Designing a minibinder for the ADP-ribose pyrophosphatase YjhB

The target is ADP-ribose pyrophosphatase YjhB, a NUDIX family protein from Fusobacteriota.

Target sequence: MNKNPRVRVAGILVKEGKLLLIQHKKNGKEYWLLPGGGVDFGETMQKALKREFIEETNLNIRVNDLLFISEAIDPNGEKHIINFFFEVEYSSGILKLSKEKRLVDLKYIDINKIDNIVMYPNIKKELIDYFKNNDKNIKYIGNIWE

Starting binder sequence: HPLTPREQLEDLVRELNNEREDFALETSDPLAVATAASLVAVHQELLAFAAENGFGLGDIEEIMREQGIDEEDMSDLLALADETLERAAQ

Co-folded model of the target and the binder:
């Protein structure tokens, strides 16, 4: 089996000091993610992120700066994901949670409270620093596998 | 309006593929285990629904092709999910 890294894109959308997050529930575990998903072959990262935002949140967004890059490499050698995190801006649409059973909430969460939630990948420190300093230099975070 | 049995089967296949995509992109051991469990559970629900409503494997395969799902990729990820659950149980 040919194993290649997978590419995931995620969007950082802030409105009135609150970060848009989506909540998964699987096997009794609840956790938050930035909206996003896998990049398909032949599709740009910006196109993938716009597609995933419509699918998950019903929002049309404009993709702005790339802010973070992280990796997730499974210690057993079974998974390798490269995550790209973009700043995004609202364009149109009315926030609406997809009807998919694994998606249980979609909300804007106060940036001052994100340190208290379970988030994957865990880039909370980088997000908090970004919100404080508005430093738009791209940051390579490294490998995050928890 | 109520869904037909075929439309319900299509929804279950779509749900299975969503869990497959999530499992492929999980970035931690707790999430990998949780999503593996969900993927296996949805797979069992799909098979049970198909049997109860007179659908065969050919019907499921046809729906997968209509939804652009690669059957080999699905088989590979189901095997990996089983492996992940076995490892977590040790």
């Amino acid at each position: 089996m040919n194993k290649n890294p997978r590419v995931r894109v995620a969007g950082i959308l802030v409105k009135e000091g609150k970060l848009l997050l989506i909540q998964h529930k699987k096997n009794g575990k609840e956790y938050w993610l930035l909206p996003g998903g896998g990049v398909d072959f032949g599709e740009t990262m910006q196109k993938a992120l716009k597609r995933e935002f419509i699918e998950e949140t019903n929002l049309n967004i404009r993709v702005n700066d790339l802010l973070f890059i992280s990796e997730a490499i499974d210690p057993n050698g079974e998974k390798h994901i490269i995550n790209f995190f973009f700043e995004v801006e609202y364009s149109s649409g009315i926030l609406k949670l997809s009807k998919e059973k694994r998606l249980v909430d979609l909300k804007y969460i106060d940036i001052n409270k994100i340190d208290n939630i379970v988030m994957y990948p865990n880039i909370k420190k980088e997000l908090i620093d970004y919100f404080k300093n508005n430093d738009k230099n791209i940051k390579y975070i490294g490998n995050i596998w928890e | 309006h109520p869904l037909t049995p075929r439309e319900q089967l299509e929804d279950l296949v779509r749900e299975l593929n969503n869990e497959r995509e999530d499992f492929a992109l999980e970035t931690s051991d707790p999430l990998a285990v949780a999503t593996a469990a969900s993927l296996v559970a949805v797979h069992q629900e799909l098979l049970a629904f198909a049997a109860e409503n007179g659908f065969g494997l050919g019907d499921i395969e046809e729906i997968m092709r209509e939804q652009g799902i690669d059957e080999e990729d699905m088989s590979d990820l189901l095997a990996l999910a089983d492996e992940t659950l076995e490892r977590a149980a040790q």

All structures and binding changes here come from a computer model's view of each variant, not from measurement.

Variant 1. Is the binder change T27L deleterious to binding? Prediction: Yes, it is. Neither this variant nor the start has a reliable placement on the target, so contacts cannot explain why leucine fares worse in this loop. The start remains the working design.

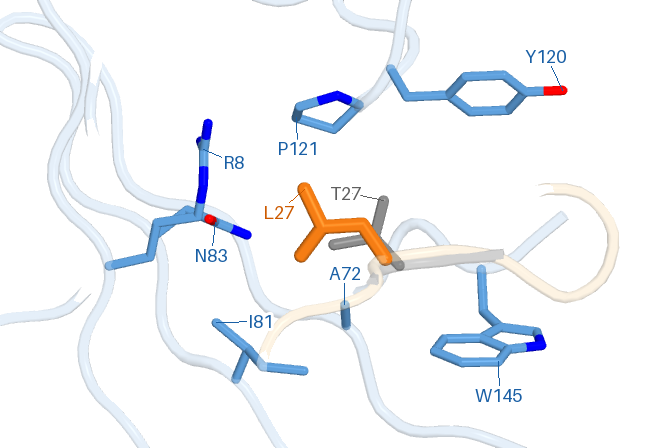
T27L, with the old side chain in gray, the new one in orange, and target residues including A72, I81 and W145 in blue. The close-ups each come from a single predicted structure, whose polar contacts are dashed; only those that persist from model to model count as bonds in the text.

Variant 2. Briefly, what does A24I do to binding? Prediction: Little or nothing. In helix 1, the binder's larger I24 rests against target R6, but the start offers no dependable pose for comparison. The change is not kept.

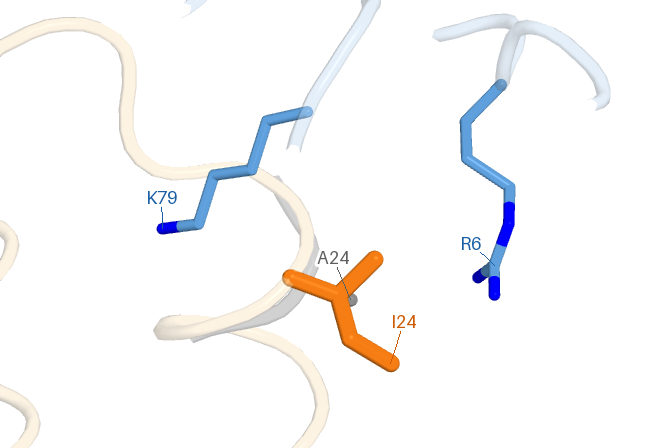
A24I with target R6 and K79.

Variant 3. True or false: relative to the working design, E26K would favor binding? Prediction: False; it would disfavor binding. This reverses a charge in the binder's loop, but the complex is uncertain both before and after, leaving the cause open.

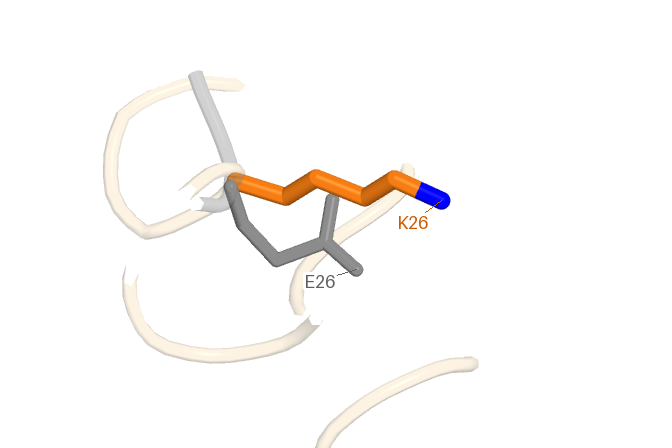
E26K, with the old binder laid onto the new pose and no target residue near enough to draw.

Variant 4. Does the L77Q variant hold on to the target more tightly? Prediction: Seemingly yes, by a wide margin. The binder now has a credible pose, although Q77, in helix 4, only grazes target R6. So faint a contact does not explain the gain; perhaps a polar side chain suits this spot on the helix better than leucine. L77Q enters the working design.

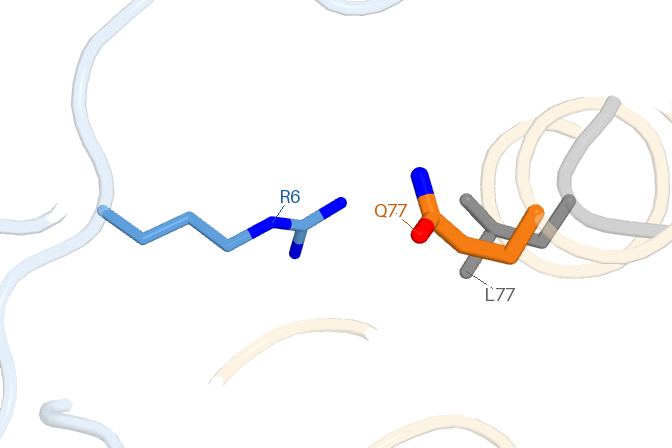
L77Q with target R6.

Variant 5. Does T27W improve complementarity at the interface? Prediction: No, binding worsens. The binder's loop residue T27 sits against target A72, I81 and W145. Tryptophan keeps A72, trades the others for target R8, L33, Y120 and P121, and adds a backbone hydrogen bond to target E146. Meanwhile, binder E26 loses its hydrogen bonds to target H24 and Y31, suggesting that the large ring displaces the loop.

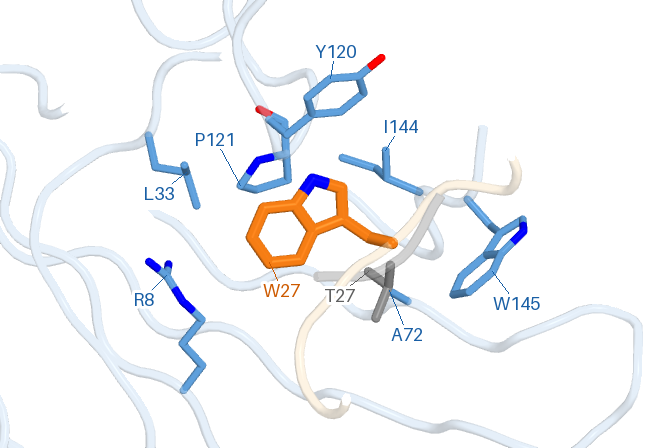
T27W with target R8, L33, A72, Y120, P121 and W145.

Variant 6. Is D22W deleterious to binding? Prediction: Yes, severely. The binder's D22, in helix 1, forms a salt bridge with target K26. Tryptophan is bulky and uncharged, so it cannot replace that pairing, which may be why the binder no longer finds a reliable pose.

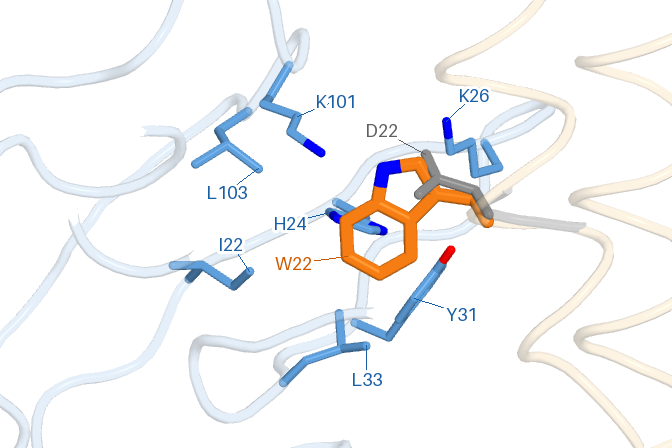
D22W laid onto the earlier pose, with target H24, K26 and Y31 among the residues shown.

Variant 7. In brief, how do D22E and E26I together affect binding? Prediction: It stays about the same. Binder E22 keeps the salt bridge to target K26, adds one to R102, and takes over the hydrogen bonds that binder E26 made to target H24 and Y31. I26 lies against target K79 and W145 instead. Losses elsewhere, including binder E21's hydrogen bond to the backbone of target G38, may offset these gains. Neither change is kept.

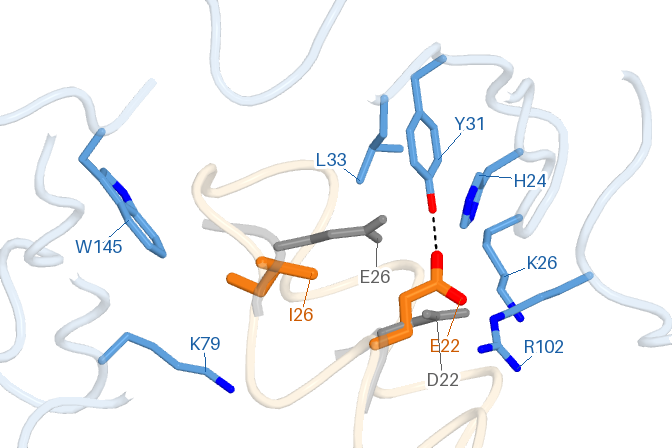
D22E and E26I with target H24, K26, Y31, K79, R102 and W145.

Variant 8. True or false: D29Y with P30H would favor binding? Prediction: False; the pair would strongly disfavor it. In the binder's helix 2, D29 hydrogen bonds to target W145 and P30 rests on target K29. With two aromatic replacements the placement becomes uncertain, and neither change can be blamed alone.

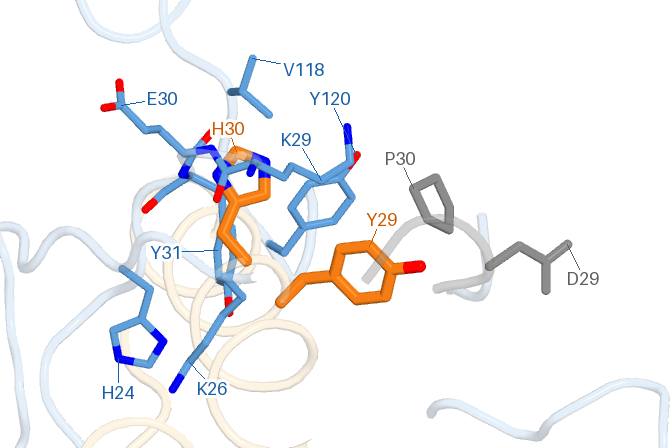
D29Y and P30H laid onto the earlier pose, with target K26, K29, Y31 and Y120.

Variant 9. Does the F23D variant grip the target more tightly? Prediction: Seemingly not; its grip loosens greatly. Binder F23, in helix 1, lies against target K79 and makes a backbone hydrogen bond to it. Aspartate could in principle pair with lysine, yet no dependable pose remains. The ring's broad nonpolar surface probably matters more here than an opposite charge.

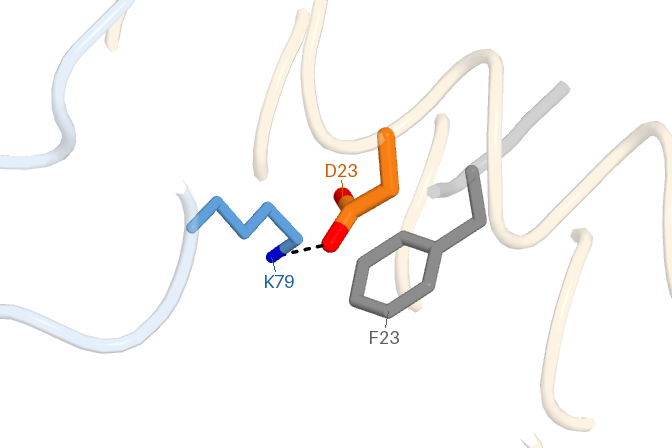
F23D with target K79.

Variant 10. Does D29W improve the fit to the target? Prediction: No, binding is essentially unchanged. Binder D29's hydrogen bond to target W145 gives way to glancing contact with W145 and E146. That bond appears dispensable, and a large ring is tolerated here. The working design keeps D29.

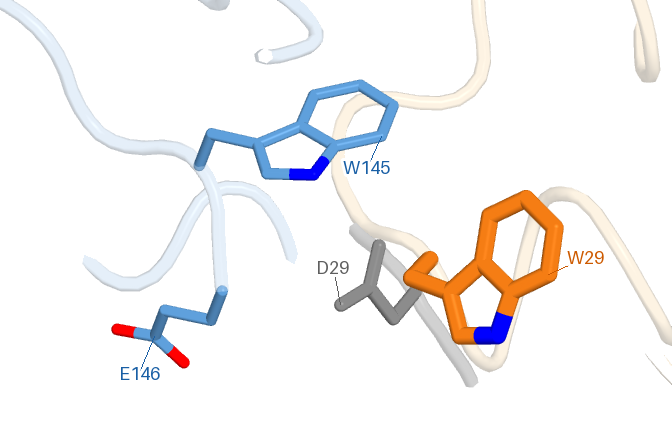
D29W with target W145 and E146.

Variant 11. Are E26A and A32D together deleterious to binding? Prediction: No, they are advantageous. Binder A26 gives up glutamate's hydrogen bonds to target H24 and Y31 and only brushes the target. In helix 2, A32 scarcely reached target K79, whereas D32 forms a salt bridge with it and contacts target W145. This pairing may outweigh both the lost bonds and the nearby negative charge of target D74, though neither change is tested alone. Both join the working design.

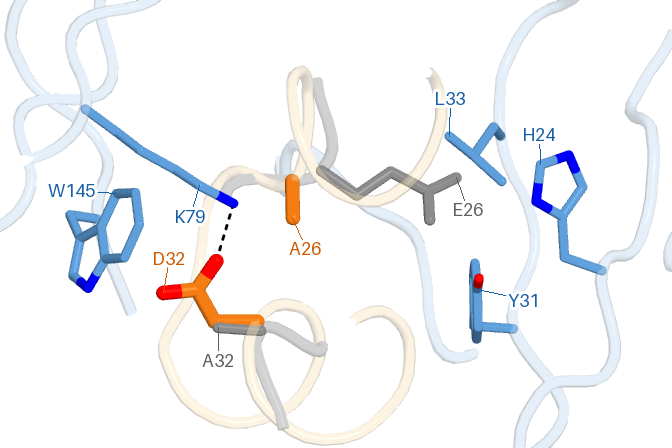
E26A and A32D with target H24, Y31, K79 and W145.

Variant 12. Briefly, what do E19D and A24L do to binding? Prediction: They impair it greatly. Both lie in the binder's helix 1. The shorter D19 keeps the salt bridge to target K26 but loses the packing against it, while L24 touches target R6 as alanine did. Binder L25 also loses contact with R6, and D32 its packing against target K79. Looser packing may be the cause, but the two effects cannot be separated.

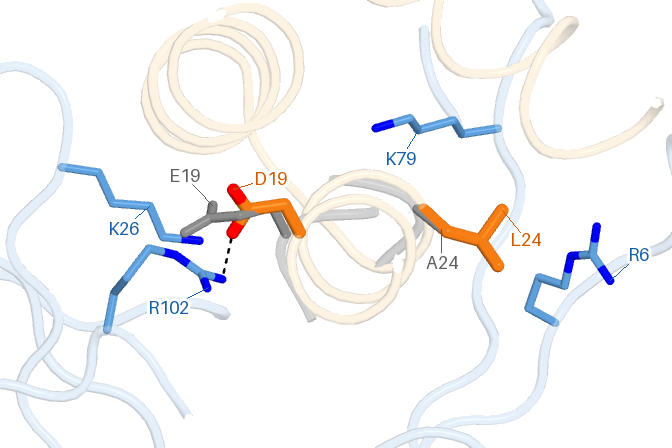
E19D and A24L with target R6, K26, K79 and R102.

Variant 13. True or false: D22N with A24I would favor binding? Prediction: False; binding would be much weaker. In the working design, D22 bridges to both target K26 and R102, and A24 touches target R6; the variant has no trustworthy pose. Asparagine has aspartate's size without its charge, making D22N the likelier culprit. A24I alone was neutral, though in a design whose pose was already uncertain.

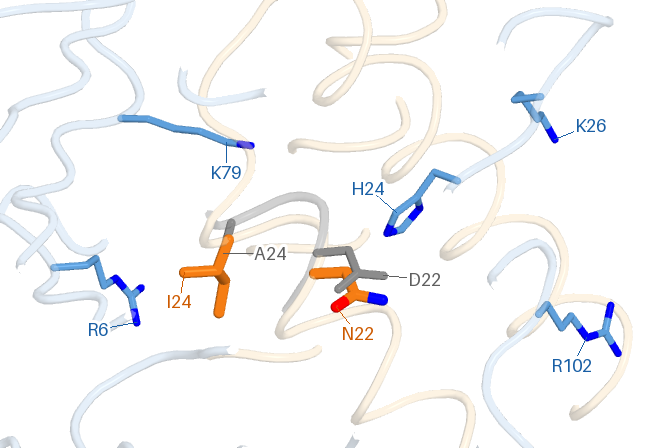
D22N and A24I with target R6, H24, K26, K79 and R102.

Variant 14. Does the L25D variant hold the target more firmly? Prediction: Seemingly not; its hold weakens sharply. Binder L25, in helix 1, nestles among target R6, R8, G37 and I81. Aspartate forms salt bridges with both arginines but loses G37 and I81, and binder D73 loses its own bridge to R6. Filling this site with a nonpolar side chain seems worth more than matching its charge.

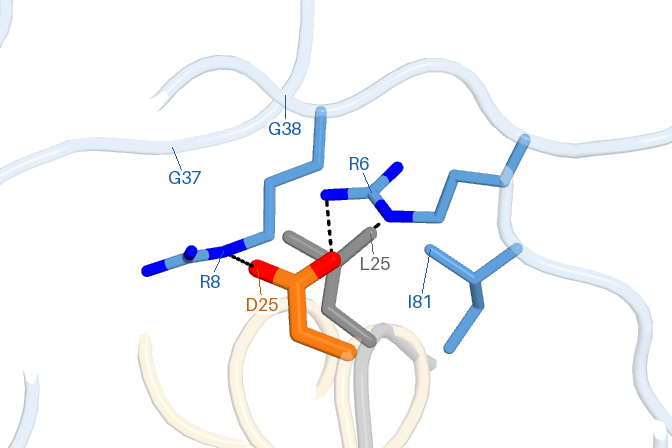
L25D with target R6, R8, G37, G38 and I81.

Variant 15. Does P30D improve complementarity with the target? Prediction: Yes, binding improves. Binder P30 skims target Y120 and E146, and D30 just as lightly meets target K29 and Y120, so direct contacts explain little. Aspartate may gain from longer-range attraction to that lysine, or from sitting near the start of helix 2, where negative charge is generally stabilizing. P30D is carried forward.

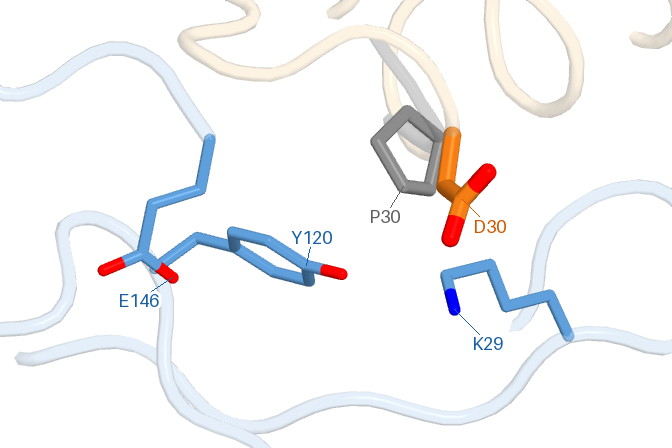
P30D with target K29, Y120 and E146.

Variant 16. Is D22K deleterious to binding? Prediction: Yes, strongly. A positive side chain replaces the binder aspartate that paired with target K26 and R102, and the pose becomes unreliable. Repulsion may contribute, but losing the negative charge is the thread shared with the D22W and D22N variants.

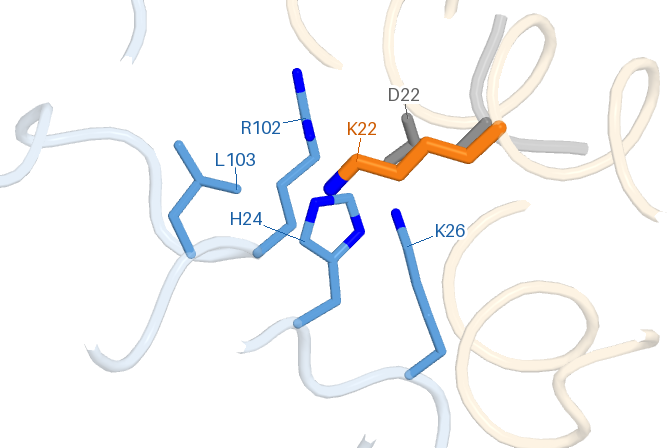
D22K laid onto the earlier pose, with target H24, K26, R102 and L103.

Variant 17. In short, how do L25D and D32T affect binding? Prediction: They impair it. Binder D25 again exchanges packing against target G37 and I81 for salt bridges to R6 and R8. Binder T32 still touches target K79 but cannot form a salt bridge. Since L25D alone was harmful in an earlier working design, the part played by D32T is unclear.

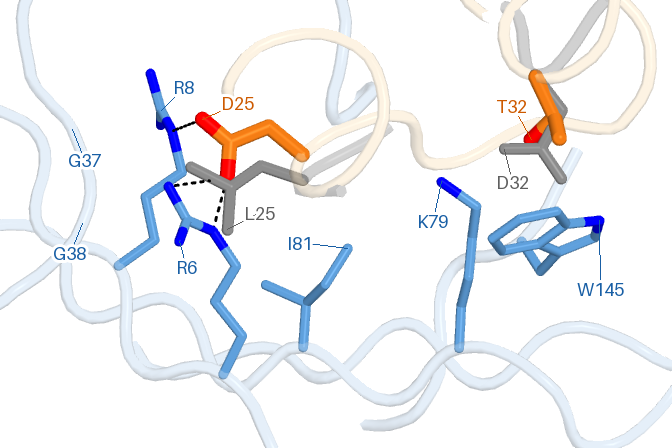
L25D and D32T with target R6, R8, G37, K79, I81 and W145.

The best design overall is variant 15, which carries E26A, P30D, A32D and L77Q and is predicted to bind far better than the start, with a confidently modelled interface.

Final binder sequence: HPLTPREQLEDLVRELNNEREDFALATSDDLDVATAASLVAVHQELLAFAAENGFGLGDIEEIMREQGIDEEDMSDQLALADETLERAAQ

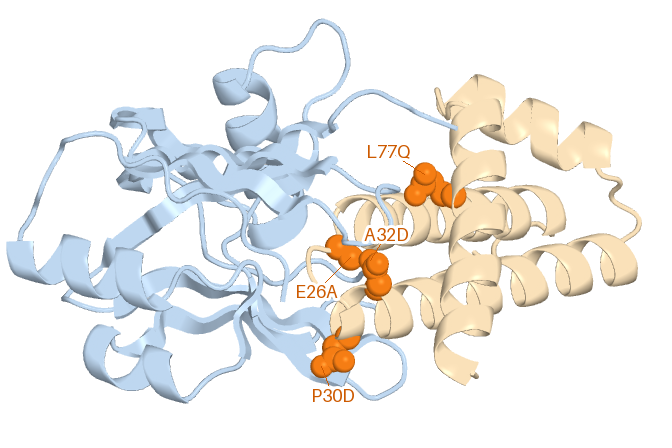
The final complex, with the target in pale blue, the binder in pale orange, and the side chains changed from the start as orange spheres.

The predictions favor a binder that offers acidic side chains to this target's lysines and arginines while preserving nonpolar packing. Binder position 22 needs a negative charge facing target K26 and R102: aspartate, or possibly glutamate. Binder E19, D32 and D73 add salt bridges to target K26, K79 and R6, respectively. The nonpolar anchors are binder F23, against target K79, and L25, among target R6, R8, G37 and I81.

Around that core, the predictions favor binder Q77, D30, and A26 together with D32. They argue against removing or reversing the charge at 22, enlarging T27 to leucine or tryptophan, placing lysine at 26, and combining E19D with A24L or D29Y with P30H. They also disfavor aspartate at 23 or 25, even with the target's positive charges close by.